# Mutating a nanobody against a CinA C-terminal domain-containing protein

Target, a CinA C-terminal domain-containing protein from Alphaproteobacteria: MPGASAYFLGGAVVYTRDARRVLMDISDEGMKGFRSSSEPYAKLLAEQMRSRFNCDWGLSETGAAGPTGNRYGDAAGHSCMAVAGPAAEVITLETGGNDRLANMQVFAATALKLLLRKLSE

Starting nanobody: EVQLVESGGGLVRAGGSLRLSCAASLRNSGLRIQIYGWFRQDPGKEREFVAAILSNDGDTSYPDSVKGRFTISKDNARNAVYLQMNNLKPEDTAVYYCAVLVLDGGSGLLLAYWGQGTQVTVSS

Backbone model:
């Protein structure tokens, strides 16, 4: 099929429960010992997406959009994001807010800007 | 689900200019372009990043090799991206590929789509 390739395939920002469940089911055995909303988990997701879709770059985000924090003690507005590829980085963001939609927009924008920065390195 | 059509390539003398265009056709109303980009490739070499622009706020990224000479721009209403290439050098000769990173709101996946490429040749 013209117009599609593996170069950026596999970047994921998981915003729906159905998409998260599909990704988690694919790698259940590999997920033991990790907790969501953490830097190690973000890194694992980015690397697994890159590997599973055989692409040059992987992008992930995992966090607590709100209005409440998560069971791990993270506040609402907490998120971890990772880029895997020729250049790699993992970061943690704290928005300080509890508005779920606002946080999801900031999480998405932050993850995409991380990818954009790593592409130019 | 996404088709990309590039245009604007050709033969130009060193020091000249070209403007590349790329239009994306999104076949599903749940698809949203997050990043538009341009890459280039010579035969036998790895594909090189040239420029990218975020669809939402227009932040751009360029490698040092083209910074100051190339400008990426977008038109979200047309799902289109452009690359203005000025002061072209023989080393800019390559096949240039348009790319988009698209969020599928139904599945939550972020997928890359590529055009077929357009040849740019810069003669000395």
């Amino acid at each position: 099929m013209p117009g599609a390739s593996a170069y950026f395939l596999g970047g994921a920002v998981v915003y729906t429960r159905d998409a998260r469940r599909v990704l988690m089911d694919i790698s259940d055995e590999g997920m033991k010992g990790f907790r969501s909303s953490s830097e190690p988990y973000a890194k694992l997701l980015a690397e697994q997406m890159r590997s599973r879709f055989n692409c040059d770059w992987g992008l992930s985000e995992t966090g607590a959009a709100g209005p409440t924090g998560n069971r791990y003690g993270d506040a609402a507005g907490h998120s971890c994001m990772a880029v895997a590829g020729p250049a790699a980085e993992v970061i943690t963001l704290e928005t300080g807010g509890n508005d779920r939609l606002a946080n999801m927009q900031v999480f998405a924008a932050t993850a995409l800007k991380l990818l954009l920065r790593k592409l130019s390195e | 689900e996404v088709q990309l059509v590039e245009s604007g390539g050709g033969l130009v003398r060193a020091g000249g200019s070209l403007r590349l265009s790329c239009a994306a056709s999104l076949r599903n109303s749940g698809l949203r372009i997050q990043i538009y980009g341009w890459f280039r490739q010579d035969p036998g070499k790895e594909r090189e990043f040239v420029a990218a622009i975020l669809s939402n706020d227009g932040d751009t990224s360029y490698p040092d090799s083209v910074k100051g000479r190339f400008t990426i721009s977008k038109d979200n209403a047309r799902n289109a991206v452009y690359l203005q290439m000025n002061n072209l050098k023989p080393e800019d000769t390559a096949v240039y590929y348009c790319a988009v990173l698209v969020l599928d709101g139904g599945s939550g996946l972020l997928l890359a789509y590529w055009g077929q490429g357009t040849q740019v040749t810069v003669s000395s």

The nanobody's CDR1 and CDR2 meet a target helix bearing Leu112, Lys113 and Leu116, and its framework residue Phe49 rests on target Leu119 and Ser120. CDR3 and other framework residues lie along a neighboring target strand and loop, around Phe8 and Gly11.

All structures and binding effects here come from computation, not measurement. Numbering is sequential along each chain and follows no antibody scheme. Mutations are always in the nanobody, and each variant is compared with its parent sequence, the best design up to that point.

## 1. Leu54Tyr + Ser61Thr + Leu110Val + Ala112Phe

Nanobody Leu54 lies against target Leu112, Lys113 and Leu116. Nanobody Ser61 and Leu110 hydrogen-bond to the target backbone at Leu116 and Gly11, respectively, while Ala112 only grazes the target. Computed binding goes down. The variant cannot be placed reliably, so crowding by the larger side chains is only one possible explanation.

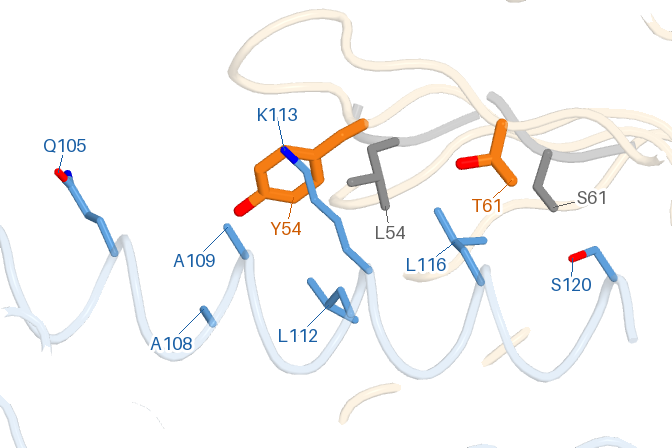
Leu54Tyr + Ser61Thr, with old side chains in gray, new ones in orange and target residues, including Leu112, Lys113 and Leu116, in blue. In every panel, a dashed line is a polar contact in that particular model; a bond that most other predictions lack is treated as absent in the text.

## 2. Leu110Phe + Ala112Phe + Tyr113Thr

In CDR3, Leu110 pairs its backbone with target Gly11, while Ala112 and Tyr113 make only light contact. The combination is predicted to be deleterious. Phe110 reaches target Leu112 and Phe112 meets target Tyr7, but the Gly11 hydrogen bond disappears. The new packing may not repay that loss.

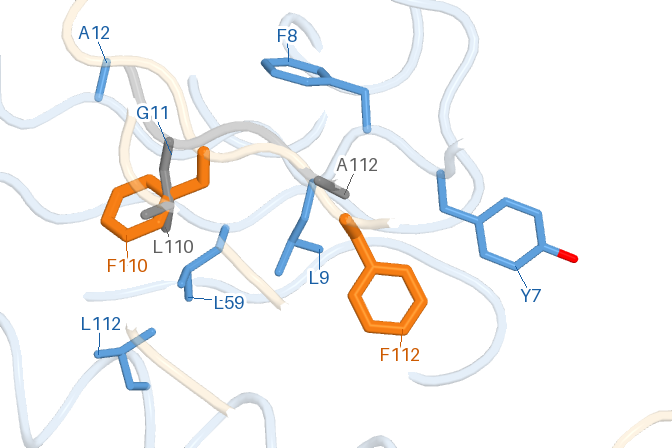
Leu110Phe + Ala112Phe with target Tyr7, Phe8, Gly11 and Leu112.

## 3. Thr60Asp + Leu111Phe

Neither Thr60 in CDR2 nor Leu111 in CDR3 touches the target consistently. The predicted effect is neutral, and the parent sequence is kept. Asp60 finds no partner and Phe111 only brushes target Leu9, which suggests that both positions are peripheral.

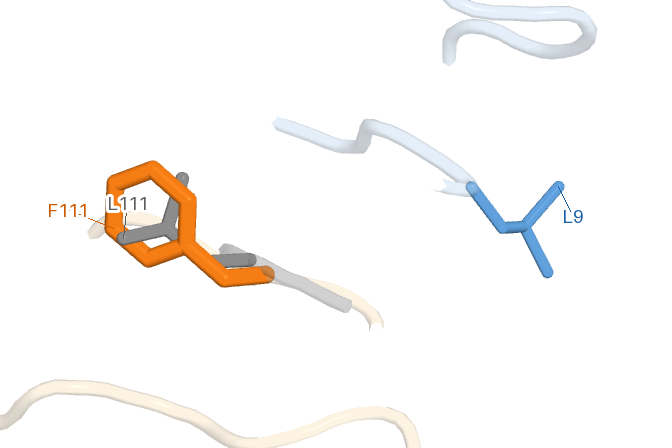
Leu111Phe with target Leu9.

## 4. Asp59Val + Gly106Ser

Asp59 in CDR2 forms a salt bridge with target Lys113, whereas Gly106 in CDR3 has no lasting contact. Computed binding falls, and no dependable model of the complex emerges. Valine cannot pair with a positive charge, so losing the bridge is a plausible cause, although Gly106Ser may contribute.

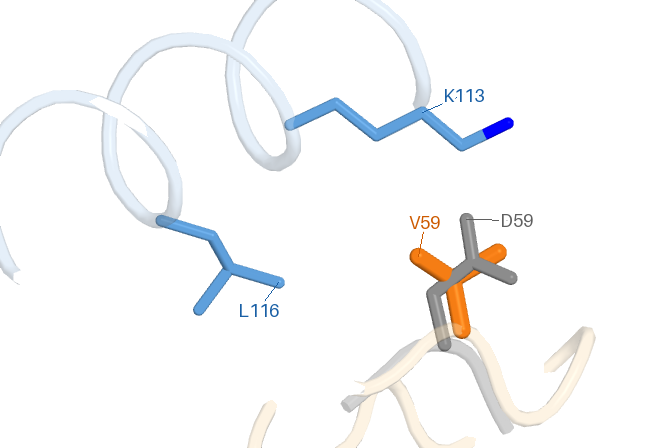
Asp59Val with target Lys113 and Leu116.

## 5. Ile35Tyr + Leu111Lys

Ile35 in CDR1 sits against target Leu112, and nanobody Leu111 has no regular partner. These mutations are predicted to be strongly deleterious, and the binding geometry becomes uncertain. Tyrosine may be too large beside the helix, or lysine may bring a charge too near the hydrophobic strand.

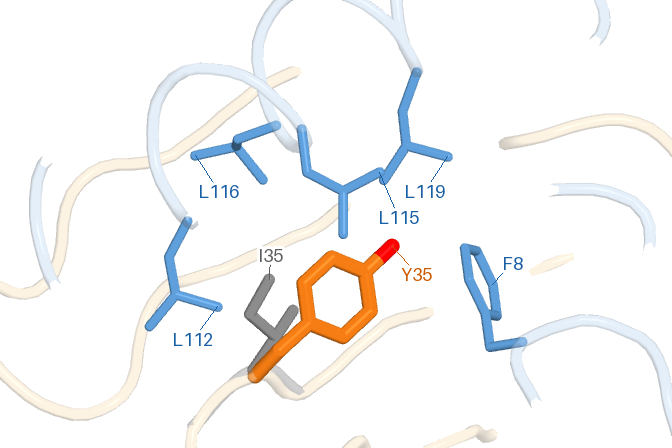
Ile35Tyr, overlaid on the parent pose, with target Leu112, Leu115 and Leu116.

## 6. Asp59Glu + Leu110Tyr

Nanobody Asp59 pairs with target Lys113, and Leu110 bonds to target Gly11 through its backbone. Computed binding goes up, and this variant becomes the parent sequence.

Glu59 keeps the salt bridge and also packs against target Lys113, probably because it offers the same charge on a longer side chain. Tyr110 preserves the backbone bond, and nanobody Leu109 gains contact with target Ala12. Either mutation, or both, could account for the gain.

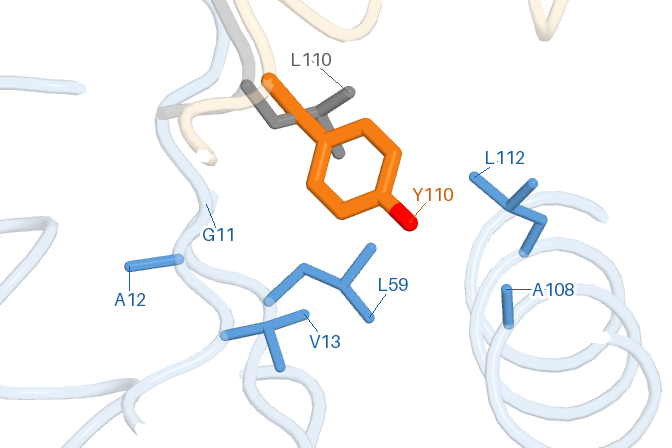
Leu110Tyr with target Gly11, Ala12, Leu59 and Leu112.

## 7. Asn56Phe + Leu101Val + Gly108Arg

Asn56 in CDR2 has no stable contact. In CDR3, Leu101 now rests on target Leu9, and Gly108 skims target Ala12 and Val13. The set is predicted to be beneficial, and all three mutations are carried forward.

Val101 contacts both Phe8 and Leu9 of the target, and Arg108 forms a backbone hydrogen bond with target Val13. Phe56 remains unengaged. A closer fit of CDR3 along the strand and loop seems likely, with no sign that arginine's charge is involved.

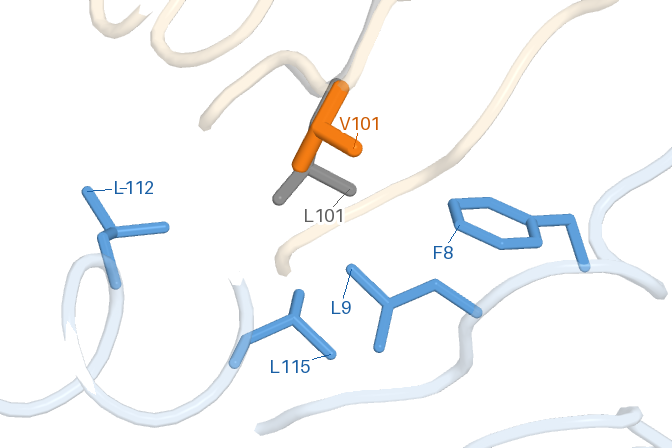
Leu101Val with target Phe8, Leu9, Leu112 and Leu115.

## 8. Gln34Ile + Ser61Trp + Val101Leu + Leu109Trp

Gln34 in CDR1 touches target Leu112, and Ser61 hydrogen-bonds to target Leu116 and Ser120. Val101 and Leu109 cover target Phe8, Leu9 and Ala12. Computed binding drops sharply, leaving no trustworthy structure. Tryptophan probably cannot reproduce serine's close hydrogen bonds, but the four effects cannot be separated.

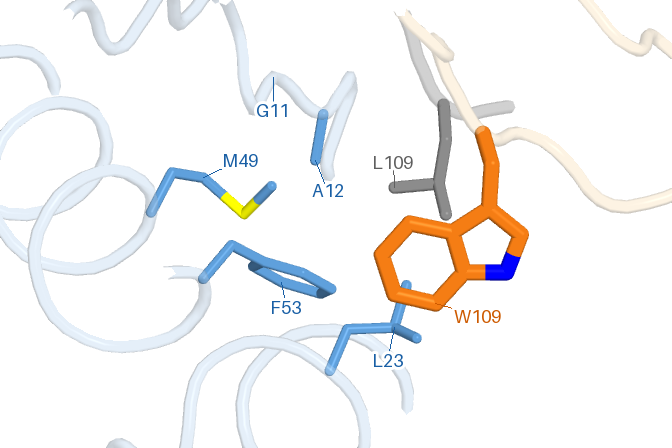
Leu109Trp, overlaid on the parent pose, with target Gly11, Ala12 and Phe53.

## 9. Gln34Thr + Ile35Asn + Ala52Trp + Ser61Met

All four positions face the helix: Gln34 and Ile35 contact target Leu112, while Ile35, Ser61 and, faintly, Ala52 contact target Leu116. The predicted result is strongly deleterious, and the nanobody's placement is unresolved. Asparagine would put a polar group against leucines, and the larger CDR2 side chains may leave the helix too little room.

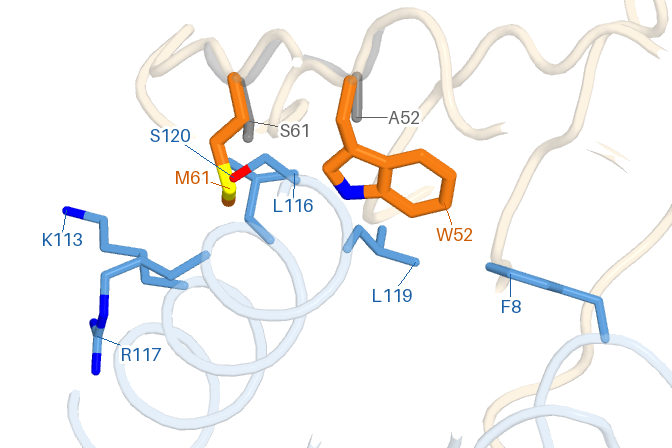
Ser61Met + Ala52Trp, overlaid on the parent pose, with target Leu116, Leu119 and Ser120.

## 10. Ala52Lys + Tyr110Asn

Nanobody Ala52 just reaches target Leu116, while Tyr110 bonds to target Gly11 and leans on target Leu112. Computed binding goes down steeply. New contacts cannot be assigned with confidence, but a charge beside a leucine and the loss of the aromatic ring could each be costly.

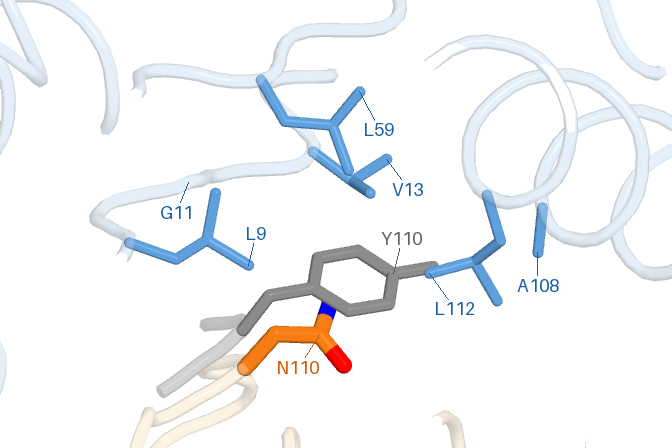
Tyr110Asn, overlaid on the parent pose, with target Gly11, Leu59 and Leu112.

## 11. Phe56Tyr + Leu109Ser + Tyr110Gln + Ala112Asn

Nanobody Phe56 has no consistent partner. In CDR3, Leu109 contacts target Ala12, Tyr110 contacts target Gly11 and Leu112, and Ala112 contacts target Phe8 and Leu9. This variant is predicted to be highly deleterious.

Ser109 and Asn112 disengage, Gln110 makes only glancing contacts, and the backbone bonds to target Gly11 and Val13 are lost. Polar side chains appear to match this largely hydrophobic surface poorly.

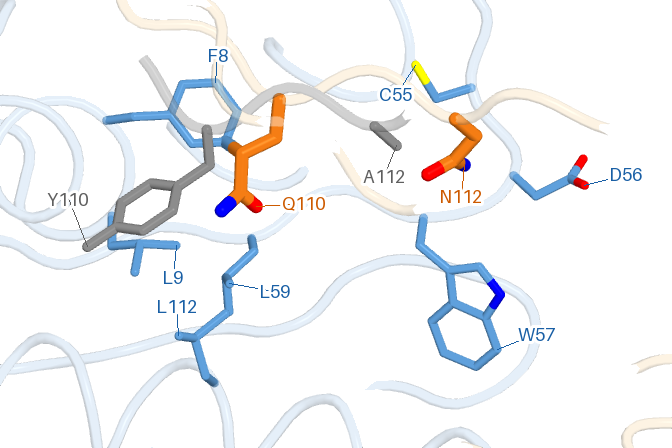
Tyr110Gln + Ala112Asn with target Phe8, Leu9, Leu59 and Leu112.

## 12. Phe56Tyr + Val101Met + Tyr110Gln

The mutations at the unengaged Phe56 and at Tyr110, partner of target Gly11 and Leu112, recur with one at Val101, which covers target Phe8 and Leu9. Computed binding decreases.

Met101 reaches target Leu9 and Leu115, but nanobody Phe39 and Ala112 lose target Phe8. Gln110 again makes little contact, and the same two backbone bonds vanish. The repetition points to Tyr110Gln, although Phe56Tyr is also shared.

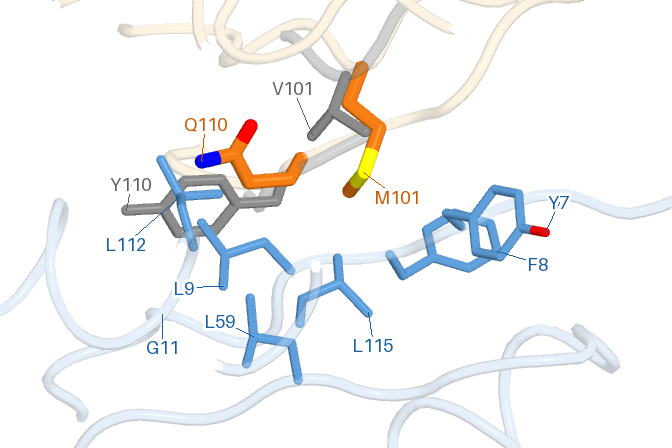
Tyr110Gln + Val101Met with target Phe8, Leu9, Gly11 and Leu115.

## 13. Ile35Leu + Thr60Ser + Gly106Ala + Leu111Ile

Nanobody Ile35 packs against target Leu112 and Leu116. Thr60 and Leu111 graze target Leu116 and Leu9, respectively, and Gly106 has no persistent contact. These conservative mutations are predicted to be beneficial and give the new parent sequence.

The new residues touch the target lightly at most, but the nanobody shifts. Its Tyr110 now lies against target Leu59, Ala108 and Leu112 and hydrogen-bonds to target Glu61, while its Phe56 meets target Ala109, Leu112 and Lys113. In exchange, it gives up packing on target Phe8 and the backbone bonds to the loop. The gain may come from this repositioning, which cannot be traced to one mutation.

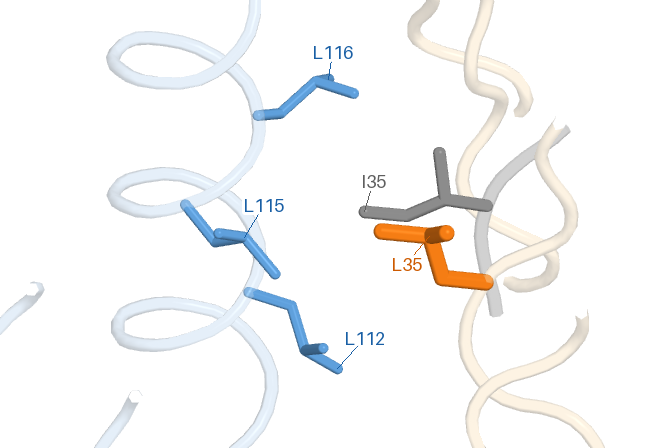
Ile35Leu with target Leu112, Leu115 and Leu116.

## 14. Leu54Glu + Arg108Asn + Leu109Tyr + Tyr110Thr

Nanobody Leu54 and Tyr110 both pack around target Leu112, whereas Arg108 and Leu109 now only skim the target. Computed binding falls by a large margin.

In an altered pose, Glu54 keeps only target Lys113, Thr110 scarcely reaches target Ala108, and nanobody Gln34 and Phe56 lose helix contacts. Asn108 and Tyr109 pick up target Met104 and Val13, apparently too little to replace the hydrophobic packing.

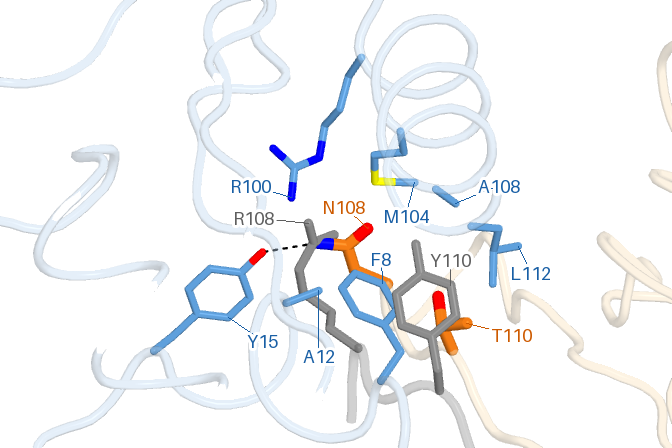
Tyr110Thr + Arg108Asn with target Met104, Ala108 and Leu112.

## 15. Ile53Pro + Phe56Tyr + Asp57Glu + Tyr110Thr

In CDR2, Ile53 brushes target Leu116, Phe56 lies on the helix and Asp57 forms a salt bridge with target Lys113. Nanobody Tyr110 spans the helix and target Leu59 and Glu61. The combination is predicted to be strongly deleterious, with no reliable bound arrangement. Threonine lacks tyrosine's reach and proline may distort CDR2, so either could be responsible.

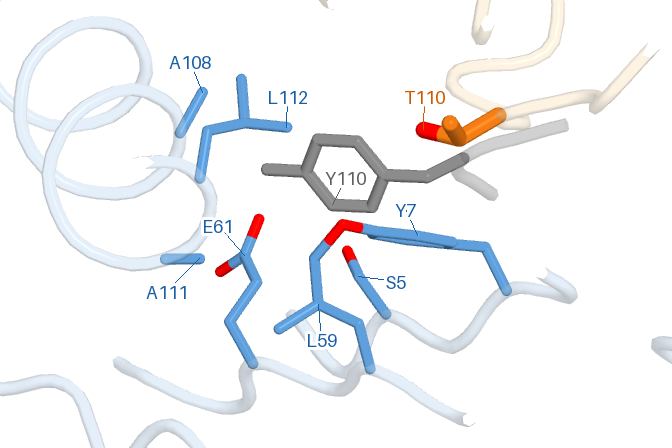
Tyr110Thr, overlaid on the parent pose, with target Leu59, Glu61, Ala108 and Leu112.

## 16. Leu54Met + Ile111Ser

Nanobody Leu54 contacts target Leu112, Lys113 and Leu116, and Ile111 lightly touches target Val14. Computed binding goes down.

Met54 trades target Leu116 for Ala109 as the pose moves. Nanobody Phe56 and Glu59 lose helix packing, although its Leu35, Phe39 and Phe49 gain contacts. Branched leucine may seat CDR2 better than flexible methionine does, but Ile111Ser could also matter.

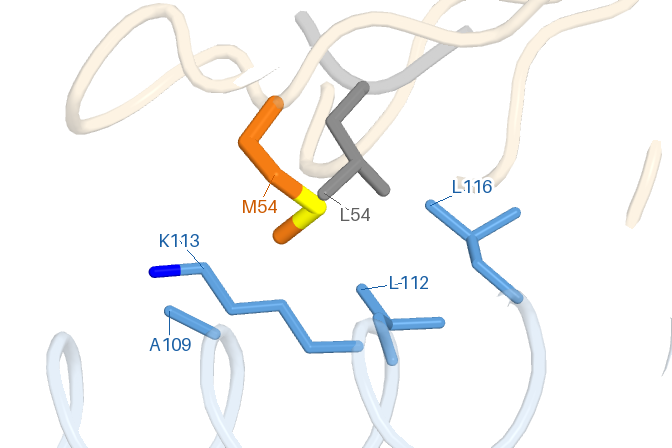
Leu54Met with target Ala109, Leu112, Lys113 and Leu116.

## What the target wants from a binder

The best design overall is variant 13: EVQLVESGGGLVRAGGSLRLSCAASLRNSGLRIQLYGWFRQDPGKEREFVAAILSFDGESSYPDSVKGRFTISKDNARNAVYLQMNNLKPEDTAVYYCAVVVLDGASRLYIAYWGQGTQVTVSS

It combines the mutations of variants 6, 7 and 13. Its predicted binding is far better than that of the starting nanobody, and its interface is modelled with moderate confidence.

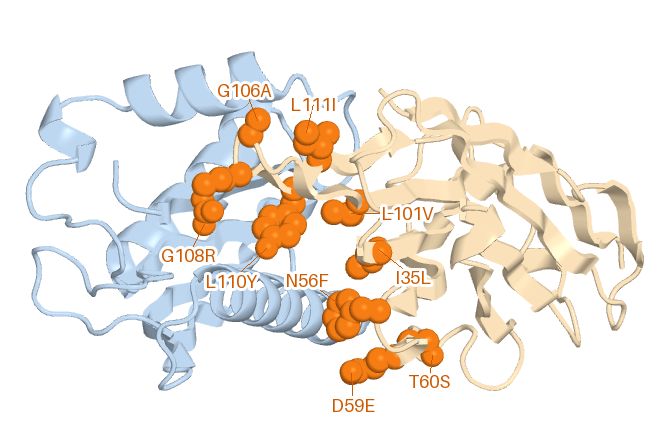
The final complex, with the target in pale blue, the nanobody in pale orange and side chains that differ from the start as orange spheres.

The predictions favor hydrophobic cover for the target helix around Leu112 and Leu116. Nanobody Leu54 and Phe56 supply it, flanked by Gln34 and Phe49. They also favor acidic residues at nanobody positions 57 and 59 to pair with target Lys113, and a small serine at 61 to hydrogen-bond with target Leu116 and Ser120. In CDR3, the preferred residues are tyrosine at 110, which combines hydrophobic packing with a hydrogen bond to target Glu61, and alanine at 112, beside target Leu9.

Computed binding is lower in variants that replace nanobody Leu54, remove the charge at 59, enlarge positions 52, 61 or 112, put tyrosine or asparagine in place of an aliphatic residue at 35, or exchange Tyr110 for a smaller polar residue. Because every variant carries several mutations, these preferences at individual positions remain inferences.